A phenylalanine lies on a strand in the middle of this binding site, with hydrophobic side chains around it and a glutamate nearby. It belongs to the target, a CheW-like domain-containing protein from Cyanophyceae, of which the sequence here may be a single domain.

Target: MIMTIYSHHRSRRLANKNKENTRQIVTFLLGKEWFALPIDAIQKVVQLGKIYGDPQQKGISLTHYQGQELLVIDVARRIFGTEVLLSHKDTEQTRFLLIIHNKNNEIVGLPIDSPPSILRIPESALIPLPDIYLTQGNIDCISSTLIQVNEQQSFFLLDVSQLMSVKGDHLSVTH

Starting design, a 64-residue minibinder: QKFSFELSKDGGFRFEGMTPEEAAEELMRLLREAKRRGDKKRVREVVRALMRFFIEEVRRERRQ

In silico complex, binder last:
Amino acid sequence: MIMTIYSHHRSRRLANKNKENTRQIVTFLLGKEWFALPIDAIQKVVQLGKIYGDPQQKGISLTHYQGQELLVIDVARRIFGTEVLLSHKDTEQTRFLLIIHNKNNEIVGLPIDSPPSILRIPESALIPLPDIYLTQGNIDCISSTLIQVNEQQSFFLLDVSQLMSVKGDHLSVTH
Amino acid sequence: QKFSFELSKDGGFRFEGMTPEEAAEELMRLLREAKRRGDKKRVREVVRALMRFFIEEVRRERRQ
């Protein structure tokens, strides 16, 4: 993928090393774009099994997880407005499901488009998005934080609470 | 105000004669229009452009 960028940059370059202040993130693709979640938001990573229960393709479906039904949220559809959660017979090889939890120990599944990776990053790599993002309407499920490890690798940090708040339409099923 | 704005198929963009705020407003306008028309391919293109735009704005803030 080729990205064309031009800019006159004004950035505060953090020249000092802060080796003690790091955190871990889990990185992955949704479609062709890179995203991240804090490692503590993820309970487990499993292979995506059969999904069902979304005949109207609303982007909320079900799968079996540990003997129970688990909600599966097609967050790529919420972000990109397209159906990227393909049928279980998709020719793409192994697909993964992130089991995401919130402060109330509620869980949902998030299908992702790449094997996930764990990265340890300095806290200085967590960069607030410009104020115009907040005032002009953010993109659903994407927090106000960009993770920029270097000039070539950025991840949009997903907002767990927005992910978890997809209920309220007619076909939400909770357990 | 007269300015140019280009959006490529893979989400790249170029603008001239616009402030970053104006470019962000134009991208958001394009997103709302694509959603209103149900143009799913266009929504995807504009969202990708917005993501790249914000990456570039962060890079600008970090360089001195």
């Amino acid at each position: 993928m080729i990205m064309t960028i031009y800019s006159h940059h004004r950035s505060r370059r953090l020249a000092n090393k802060n080796k003690e202040n790091t955190r871990q993130i889990v990185t992955f693709l949704l479609g062709k774009e890179w995203f991240a979640l804090p490692i503590d938001a993820i309970q487990k990573v499993v292979q995506l099994g059969k999904i069902y229960g979304d005949p109207q393709q609303k982007g909320i479906s079900l799968t079996h997880y540990q003997g129970q039904e688990l909600l599966v949220i097609d967050v790529a559809r919420r972000i990109f407005g397209t159906e990227v959660l393909l049928s279980h017979k998709d020719t793409e090889q192994t697909r993964f499901l992130l089991i995401i939890h919130n402060k109330n120990n509620e869980i949902v599944g998030l299908p992702i488009d790449s094997p996930p990776s764990i990265l340890r990053i300095p806290e200085s790599a967590l960069i607030p998005l410009p104020d115009i993002y907040l005032t002009q309407g953010n993109i659903d499920c994407i927090s106000s934080t960009l993770i920029q490890v270097n000039e070539q690798q950025s991840f949009f940090l997903l907002d767990v609470s927005q992910l978890m708040s997809v209920k309220g339409d007619h076909l939400s099923v909770t357990h | 105000q007269k300015f140019s704005f280009e959006l490529s198929k893979d989400g790249g963009f170029r603008f001239e004669g616009m402030t970053p705020e104006e470019a962000a407003e134009e991208l958001m306008r394009l997103l709302r229009e694509a959603k209103r028309r149900g143009d799913k391919k266009r929504v995807r293109e504009v969202v990708r452009a917005l993501m790249r735009f914000f990456i570039e704005e962060v890079r600008r803030e970090r360089r001195q």

That phenylalanine is target F156. The binder's second helix runs across it, from target F80 toward I127 and E151, while the first helix meets target I132, Q136 and G137. All structures and binding effects here are inferred by computation, not observed. Each round makes substitutions in the template, meaning the best binder design so far.

## Round 1

The substitutions are K to Q at position 40, M to L at 51, R to Y at 60 and R to K at 63. The design ranks about the same, so the start remains the template. Binder L51 keeps target E33, F80 and F156, exchanging F35 for I139. Positions 40 and 63 give up salt bridges to target E83 and E151, and position 60 has no steady contact either way.

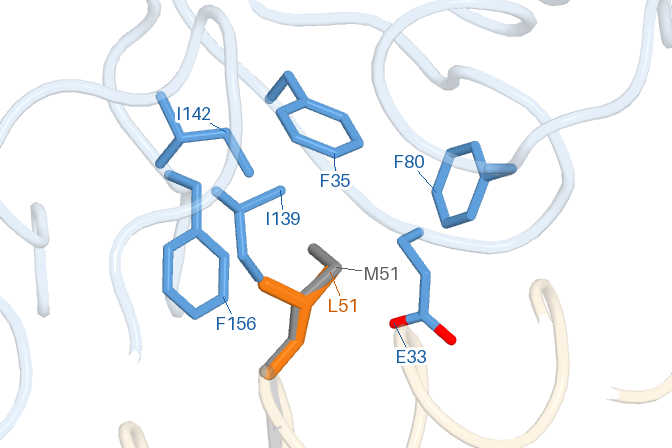
M to L at position 51, with the old side chain gray, the new one orange, and target residues including F35, F80, I139 and F156 blue. Here and below, any dashes link polar atoms that lie close in one sampled model; the description keeps to bonds found in a majority of the models.

## Round 2

With R to Y at position 14, R to K at 48, M to N at 51 and R to K at 63, the design ranks far worse. No reliable complex is predicted. Binder M51 had rested against target F35, F80 and F156, so a polar amide among those rings is a plausible cause, though it is not tested alone.

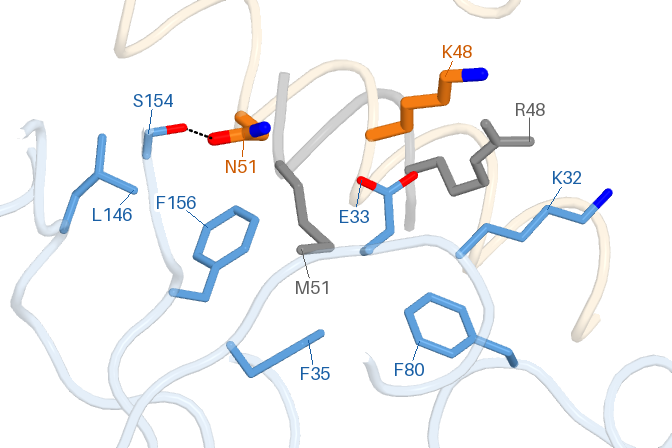
M to N at position 51 and R to K at 48, with target E33, F35, F80 and F156.

## Round 3

Pairing V to T at position 47 with M to L at 51 is superior by the score, and both enter the template. Binder T47 keeps target I79 and F80 but leaves I139, which L51 now reaches. Binder R48 also gains target K32. The leucine brought no net gain in round 1, which suggests a role for the threonine or the pairing.

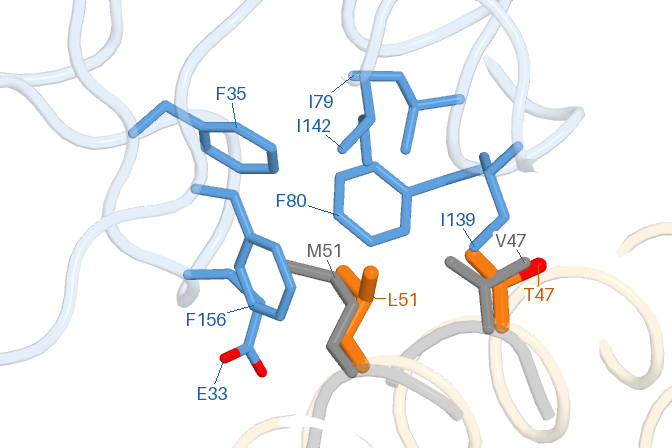
M to L at position 51 and V to T at 47, with target I79, F80, I139 and F156.

## Round 4

Changing I to V at position 55, V to S at 58 and R to N at 62 gives a design far inferior by the score. The shorter V55 retains target F156 but loses L146 and S154, and S58 only grazes target I127 and L146, where valine had packed. N62 still meets target I127. Thinner hydrophobic cover over these strands probably explains the drop.

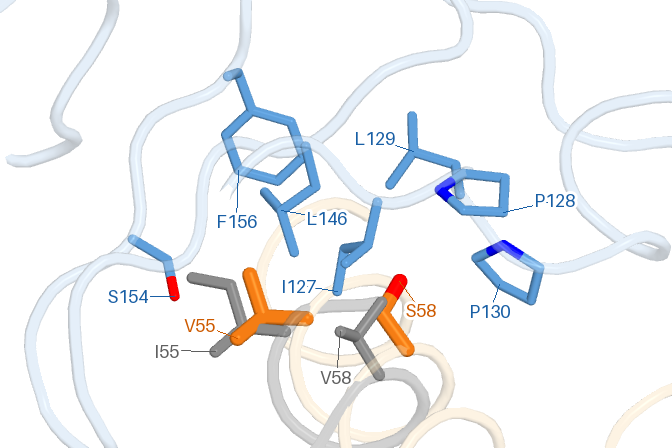
V to S at position 58 and I to V at 55, with target I127, L146, S154 and F156.

## Round 5

This round tries E to F at position 25, R to H at 52 and V to Y at 58, and ranks worse. F25 loosens the contact with target Q136, and H52 replaces a salt bridge to target E33 with a hydrogen bond. Y58 adds target Q148, but binder F54 loses target P130 and I132, perhaps displaced by the larger ring.

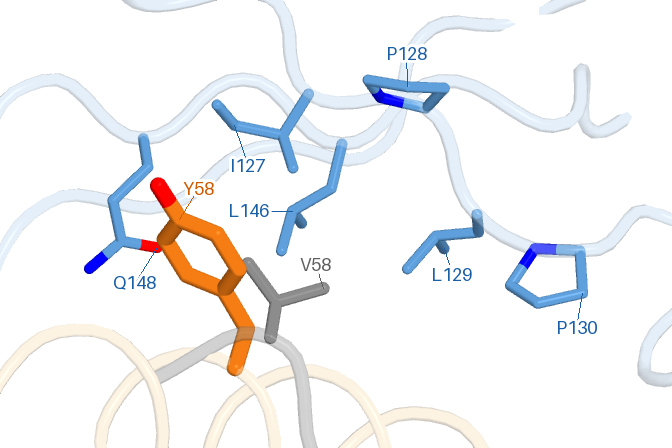
V to Y at position 58, with target I127, P130, L146 and Q148.

## Round 6

R to D at position 48 and E to L at 57 leave the ranking level, and neither is kept. D48 loses the salt bridge to target E33 but also removes a positive charge beside target K32. L57 settles against target P130 and I132, where glutamate had only brushed P130. Gains and losses may cancel.

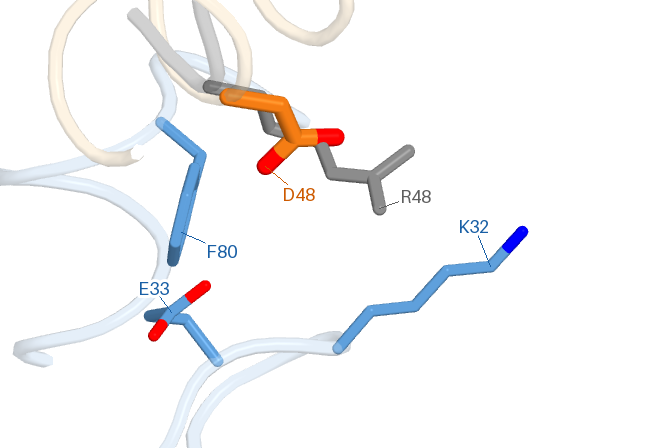
R to D at position 48, with target K32, E33 and F80.

## Round 7

A design carrying M to F at position 28, L to I at 51 and F to H at 54 ranks far worse. It has no dependable predicted placement. Binder F54 had covered target P130, I132 and Y133, a patch that may suit polar histidine poorly. Isoleucine, which branches closer to the backbone than leucine, may also fit less well at 51.

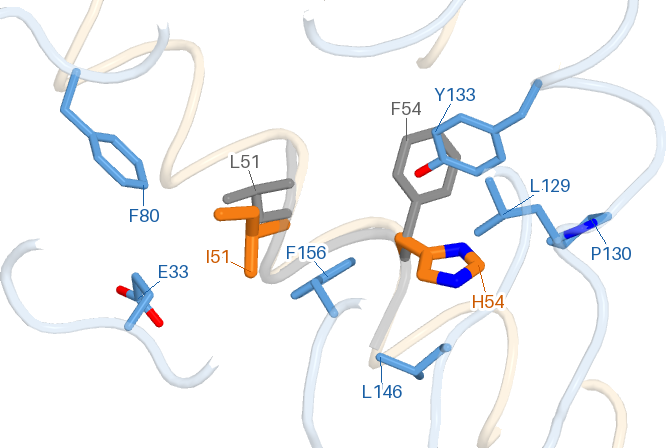
L to I at position 51 and F to H at 54, with target F80, P130, Y133 and F156.

## Round 8

Together, A to N at position 24, T to I at 47 and L to M at 51 are far inferior by the score. N24 sets a polar group against target I132, and I47 moves from target I79 and F80 to I139. M51 simply recovers its starting contacts, so the other two substitutions are the likelier causes.

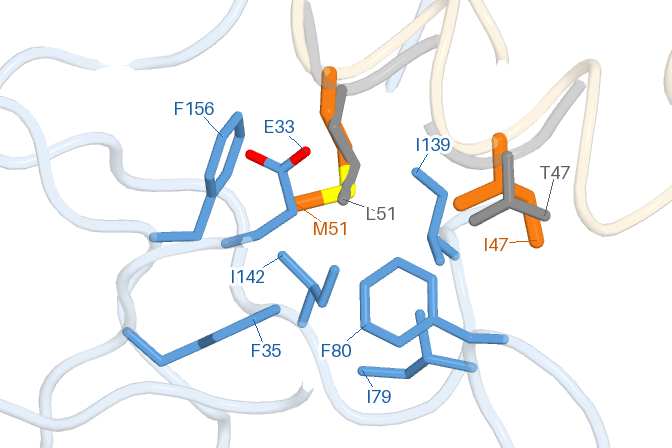
L to M at position 51 and T to I at 47, with target F35, I79, F80 and I139.

## Round 9

Here the substitutions are E to Q at position 25, T to Y at 47 and R to K at 63, and the result ranks far worse. Y47 forms hydrogen bonds to target D140 but abandons F80. K63 loses the salt bridge to target E151, and Q25 shifts from target Q136 to I132, which binder E21 leaves. Tyrosine may be too bulky for the space threonine occupied.

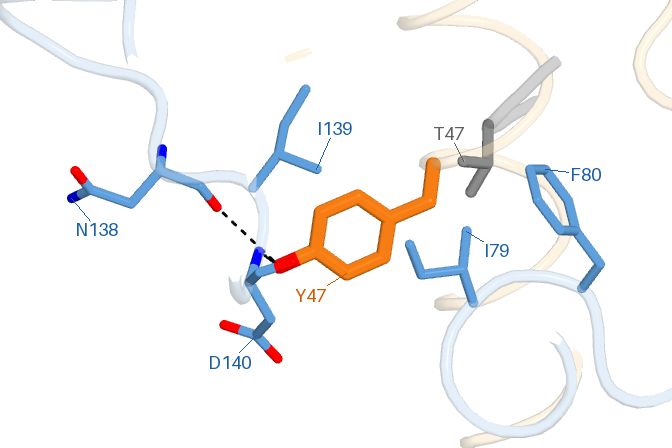
T to Y at position 47, with target I79, F80, I139 and D140.

## Round 10

After R to H at position 44, L to I at 50 and L to E at 51, the design is far inferior by the score. The prediction yields no trustworthy complex. The main suspect is E51, since burying a charge where leucine met target F80, I139 and F156 should be costly, especially beside the target's acidic E33.

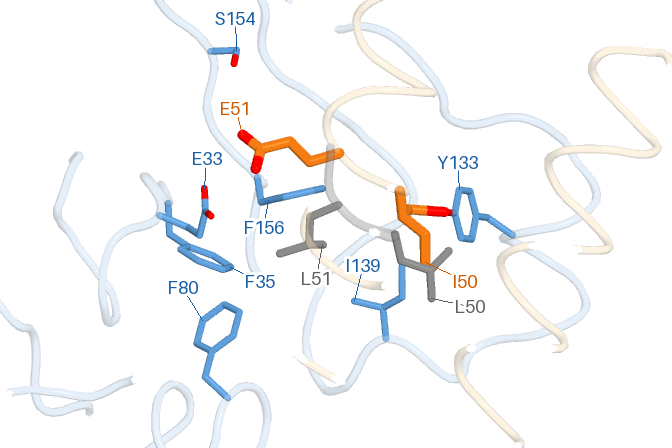
L to E at position 51 and L to I at 50, with target E33, F80, I139 and F156.

## Round 11

Combining K to W at position 40, T to I at 47 and F to L at 54 ranks worse. W40 hardly engages the target, while I47 this time keeps target I79 and F80. L54 gains target L129 and F156 but loses I132, and binder L51 loses target I139. The central packing is rearranged, with no single cause evident.

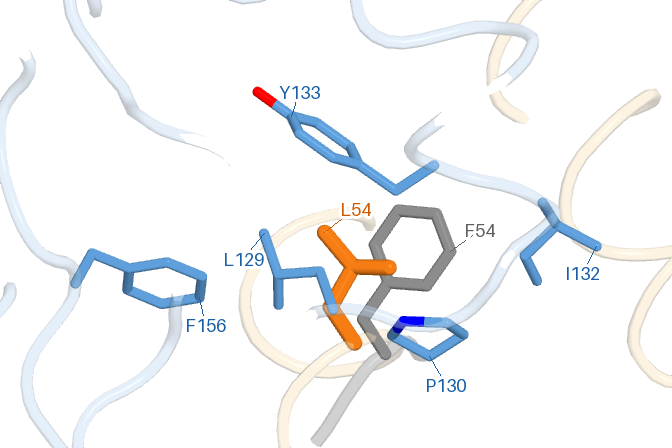
F to L at position 54, with target L129, P130, I132, Y133 and F156.

## Round 12

L to M at position 51 with F to Y at 54 roughly ties with the template, which stays unchanged. M51 again trades target I139 for F35, and Y54 holds target I132 and Y133 while losing P130. Keeping a flexible hydrophobe and a six-membered aromatic ring may be why the pair is tolerated.

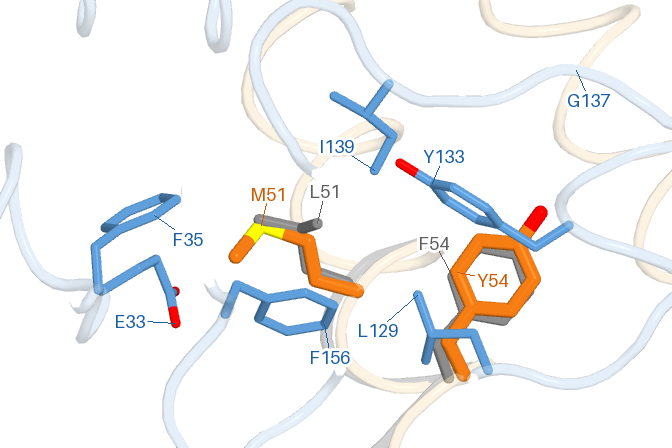
L to M at position 51 and F to Y at 54, with target F35, Y133, I139 and F156.

## Round 13

With L to M at position 7, A to L at 24 and E to L at 57, the design ranks better and becomes the template. Alanine reached only target I132, whereas L24 also spans Q136 and G137. L57 covers target P130 and I132, and M7 makes no steady contact. More nonpolar cover around target I132 seems to outweigh losses such as the salt bridge from binder R63 to target E151.

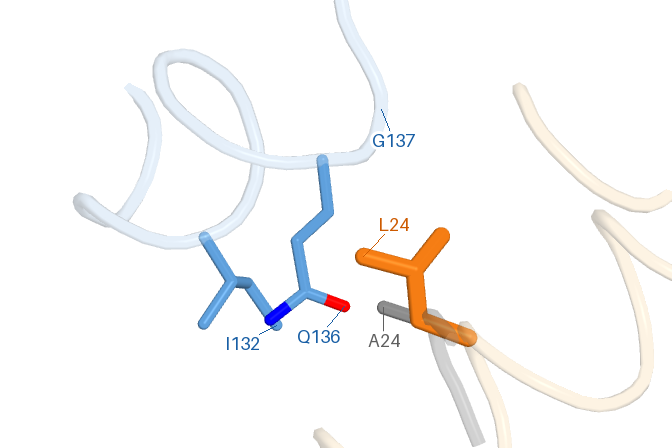
A to L at position 24, with target I132, Q136 and G137.

## Round 14

Substituting E to N at position 25, L to I at 51 and R to L at 59 proves inferior by the score. Position 25 stays marginal, L59 gains packing on target Q148 and E151, and binder R63 regains its salt bridge. The visible loss is between I51 and target I139, hinting that shape matters here as well as hydrophobicity.

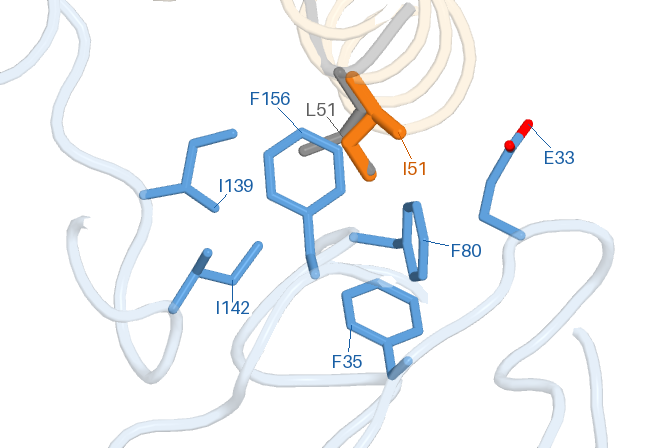
L to I at position 51, with target E33, F80, I139 and F156.

## Round 15

D to E at position 10, R to E at 59 and R to L at 62 make no clear difference to the ranking and are not kept. L62 packs against target Q148 in place of arginine's hydrogen bonds and loses I127. E59 supplies its own hydrogen bond to target Q148, possibly compensating. Position 10, in a loop, has no steady contact.

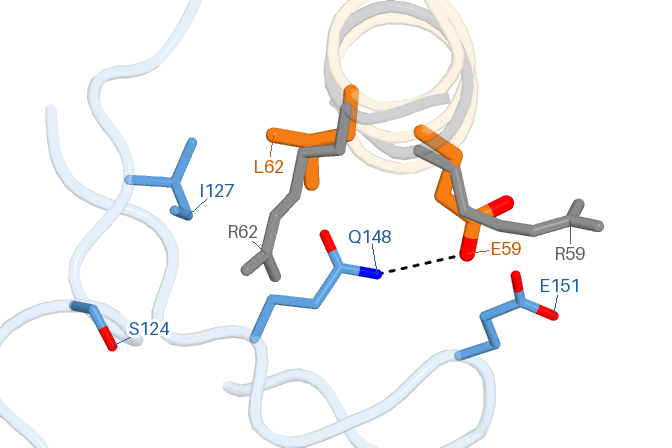
R to L at position 62 and R to E at 59, with target I127, Q148 and E151.

## Round 16

The combination of G to N at position 17, E to M at 61 and R to L at 62 is superior by the score and is carried forward. M61 rests on target P130, which glutamate only skimmed, and L62 now meets both target I127 and Q148. Binder R59 gains a hydrogen bond to target S154, and R63 a salt bridge to target E151. N17 lacks steady contact, so the gain plausibly comes from the end of the second helix.

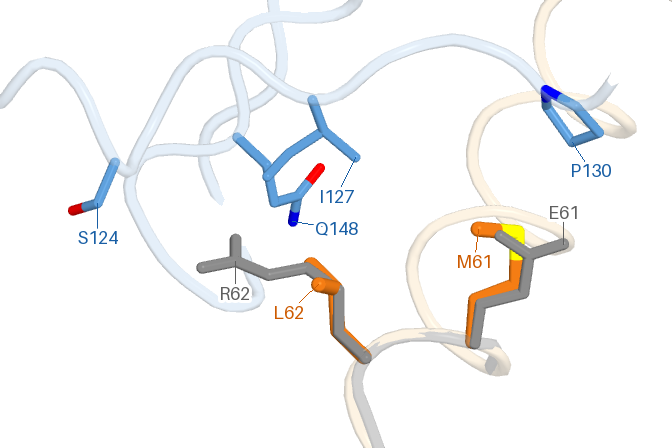
R to L at position 62 and E to M at 61, with target I127, P130 and Q148.

## Round 17

Changing M to K at position 28, F to L at 53 and R to Q at 59 ranks about level, and the template stands. K28 hydrogen bonds to the backbone of target Q136, while L53 loses target I132. Q59 keeps the hydrogen bond to the backbone of target E151 and exchanges S154 for Q148. Packing lost at binder positions 50, 57 and 61 may offset any gains.

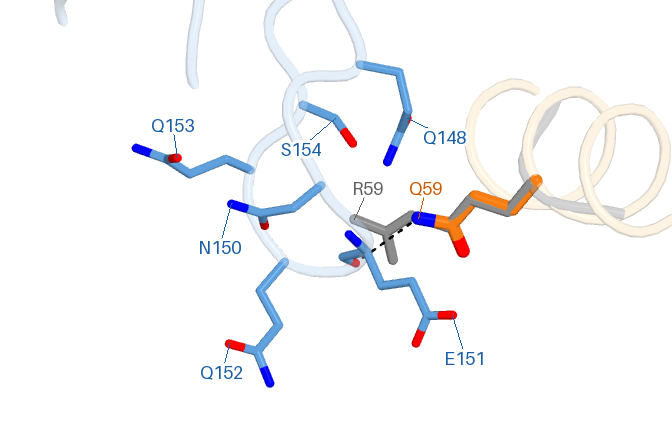
R to Q at position 59, with target Q148, E151 and S154.

## Round 18

This round joins A to I at position 23 and L to I at 50 with F to L at 53 and R to Q at 59. It ranks better and becomes the template. I23 and L53 have no steady target contact, I50 loosens from target I139, and Q59 retains the backbone bond to target E151. Binder F54 gains target L129 and P130, but other packing is lost, so the contacts do not clearly explain the improvement.

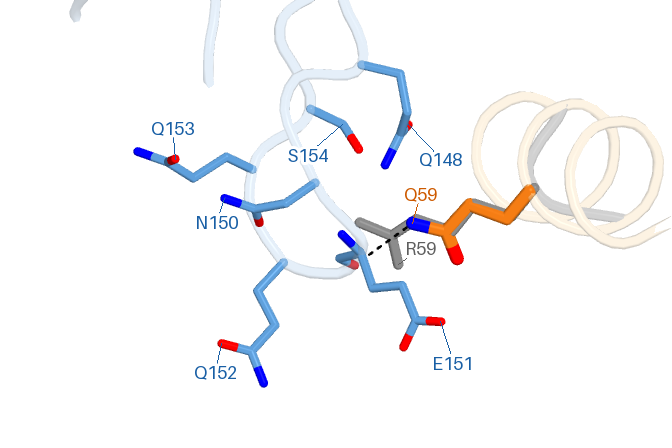
R to Q at position 59, beside target Q148, N150, E151 and S154.

## Round 19

With E to Y at position 6, E to A at 25 and E to Q at 45, the ranking is essentially unchanged, and so is the template. None of these positions contacts the target steadily before or after, which fits the outcome, although binder I50 picks up target I139.

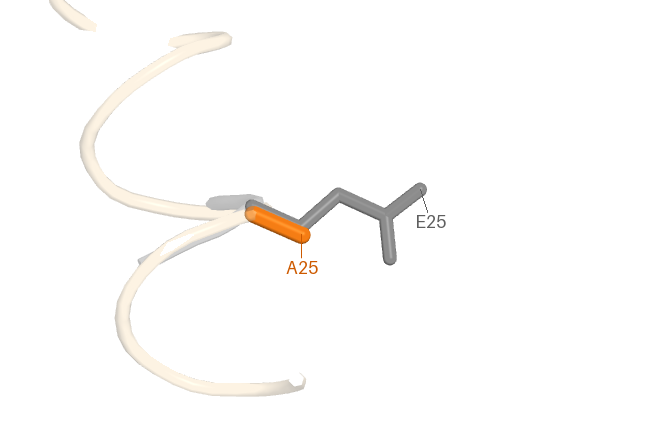
E to A at position 25, with no target residue close enough to be drawn.

## What the predictions favor

The best design comes from round 18 and also carries the substitutions of rounds 3, 13 and 16. It ranks far better than the start, and its interface is predicted with confidence.

Final design: QKFSFEMSKDGGFRFENMTPEEILEELMRLLREAKRRGDKKRVREVTRAILRLFIELVQRMLRQ

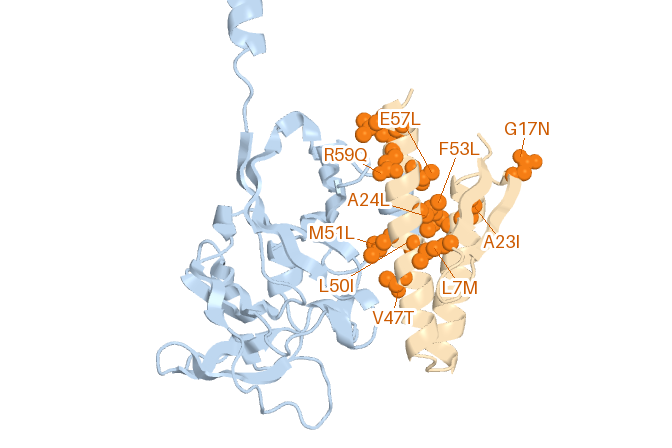
The final complex, with the target pale blue, the binder pale orange and side chains that differ from the start as orange spheres.

The predictions favor a hydrophobic stripe along the binder's second helix, though grouped substitutions make each preference an inference. Position 51 suits leucine, or methionine, against target F80 and F156. Position 54 suits phenylalanine, with tyrosine tolerated, against target I132 and Y133. Binder I55 and V58 cover the strands around target L146, and a small threonine at 47 fits beside target I79 and F80.

Around that core, the better designs place leucine at 24 against target I132, at 57 against target P130 and at 62 against target I127 and Q148. Polar contacts line the edge, where binder R48 and R52 pair with target E33 and binder Q59 bonds to the backbone of target E151.

The predictions disfavor designs with asparagine, glutamate or isoleucine at 51, histidine or leucine at 54, isoleucine or tyrosine at 47, or smaller side chains at both 55 and 58. Individual salt bridges at the edge appear more expendable than the central hydrophobic packing.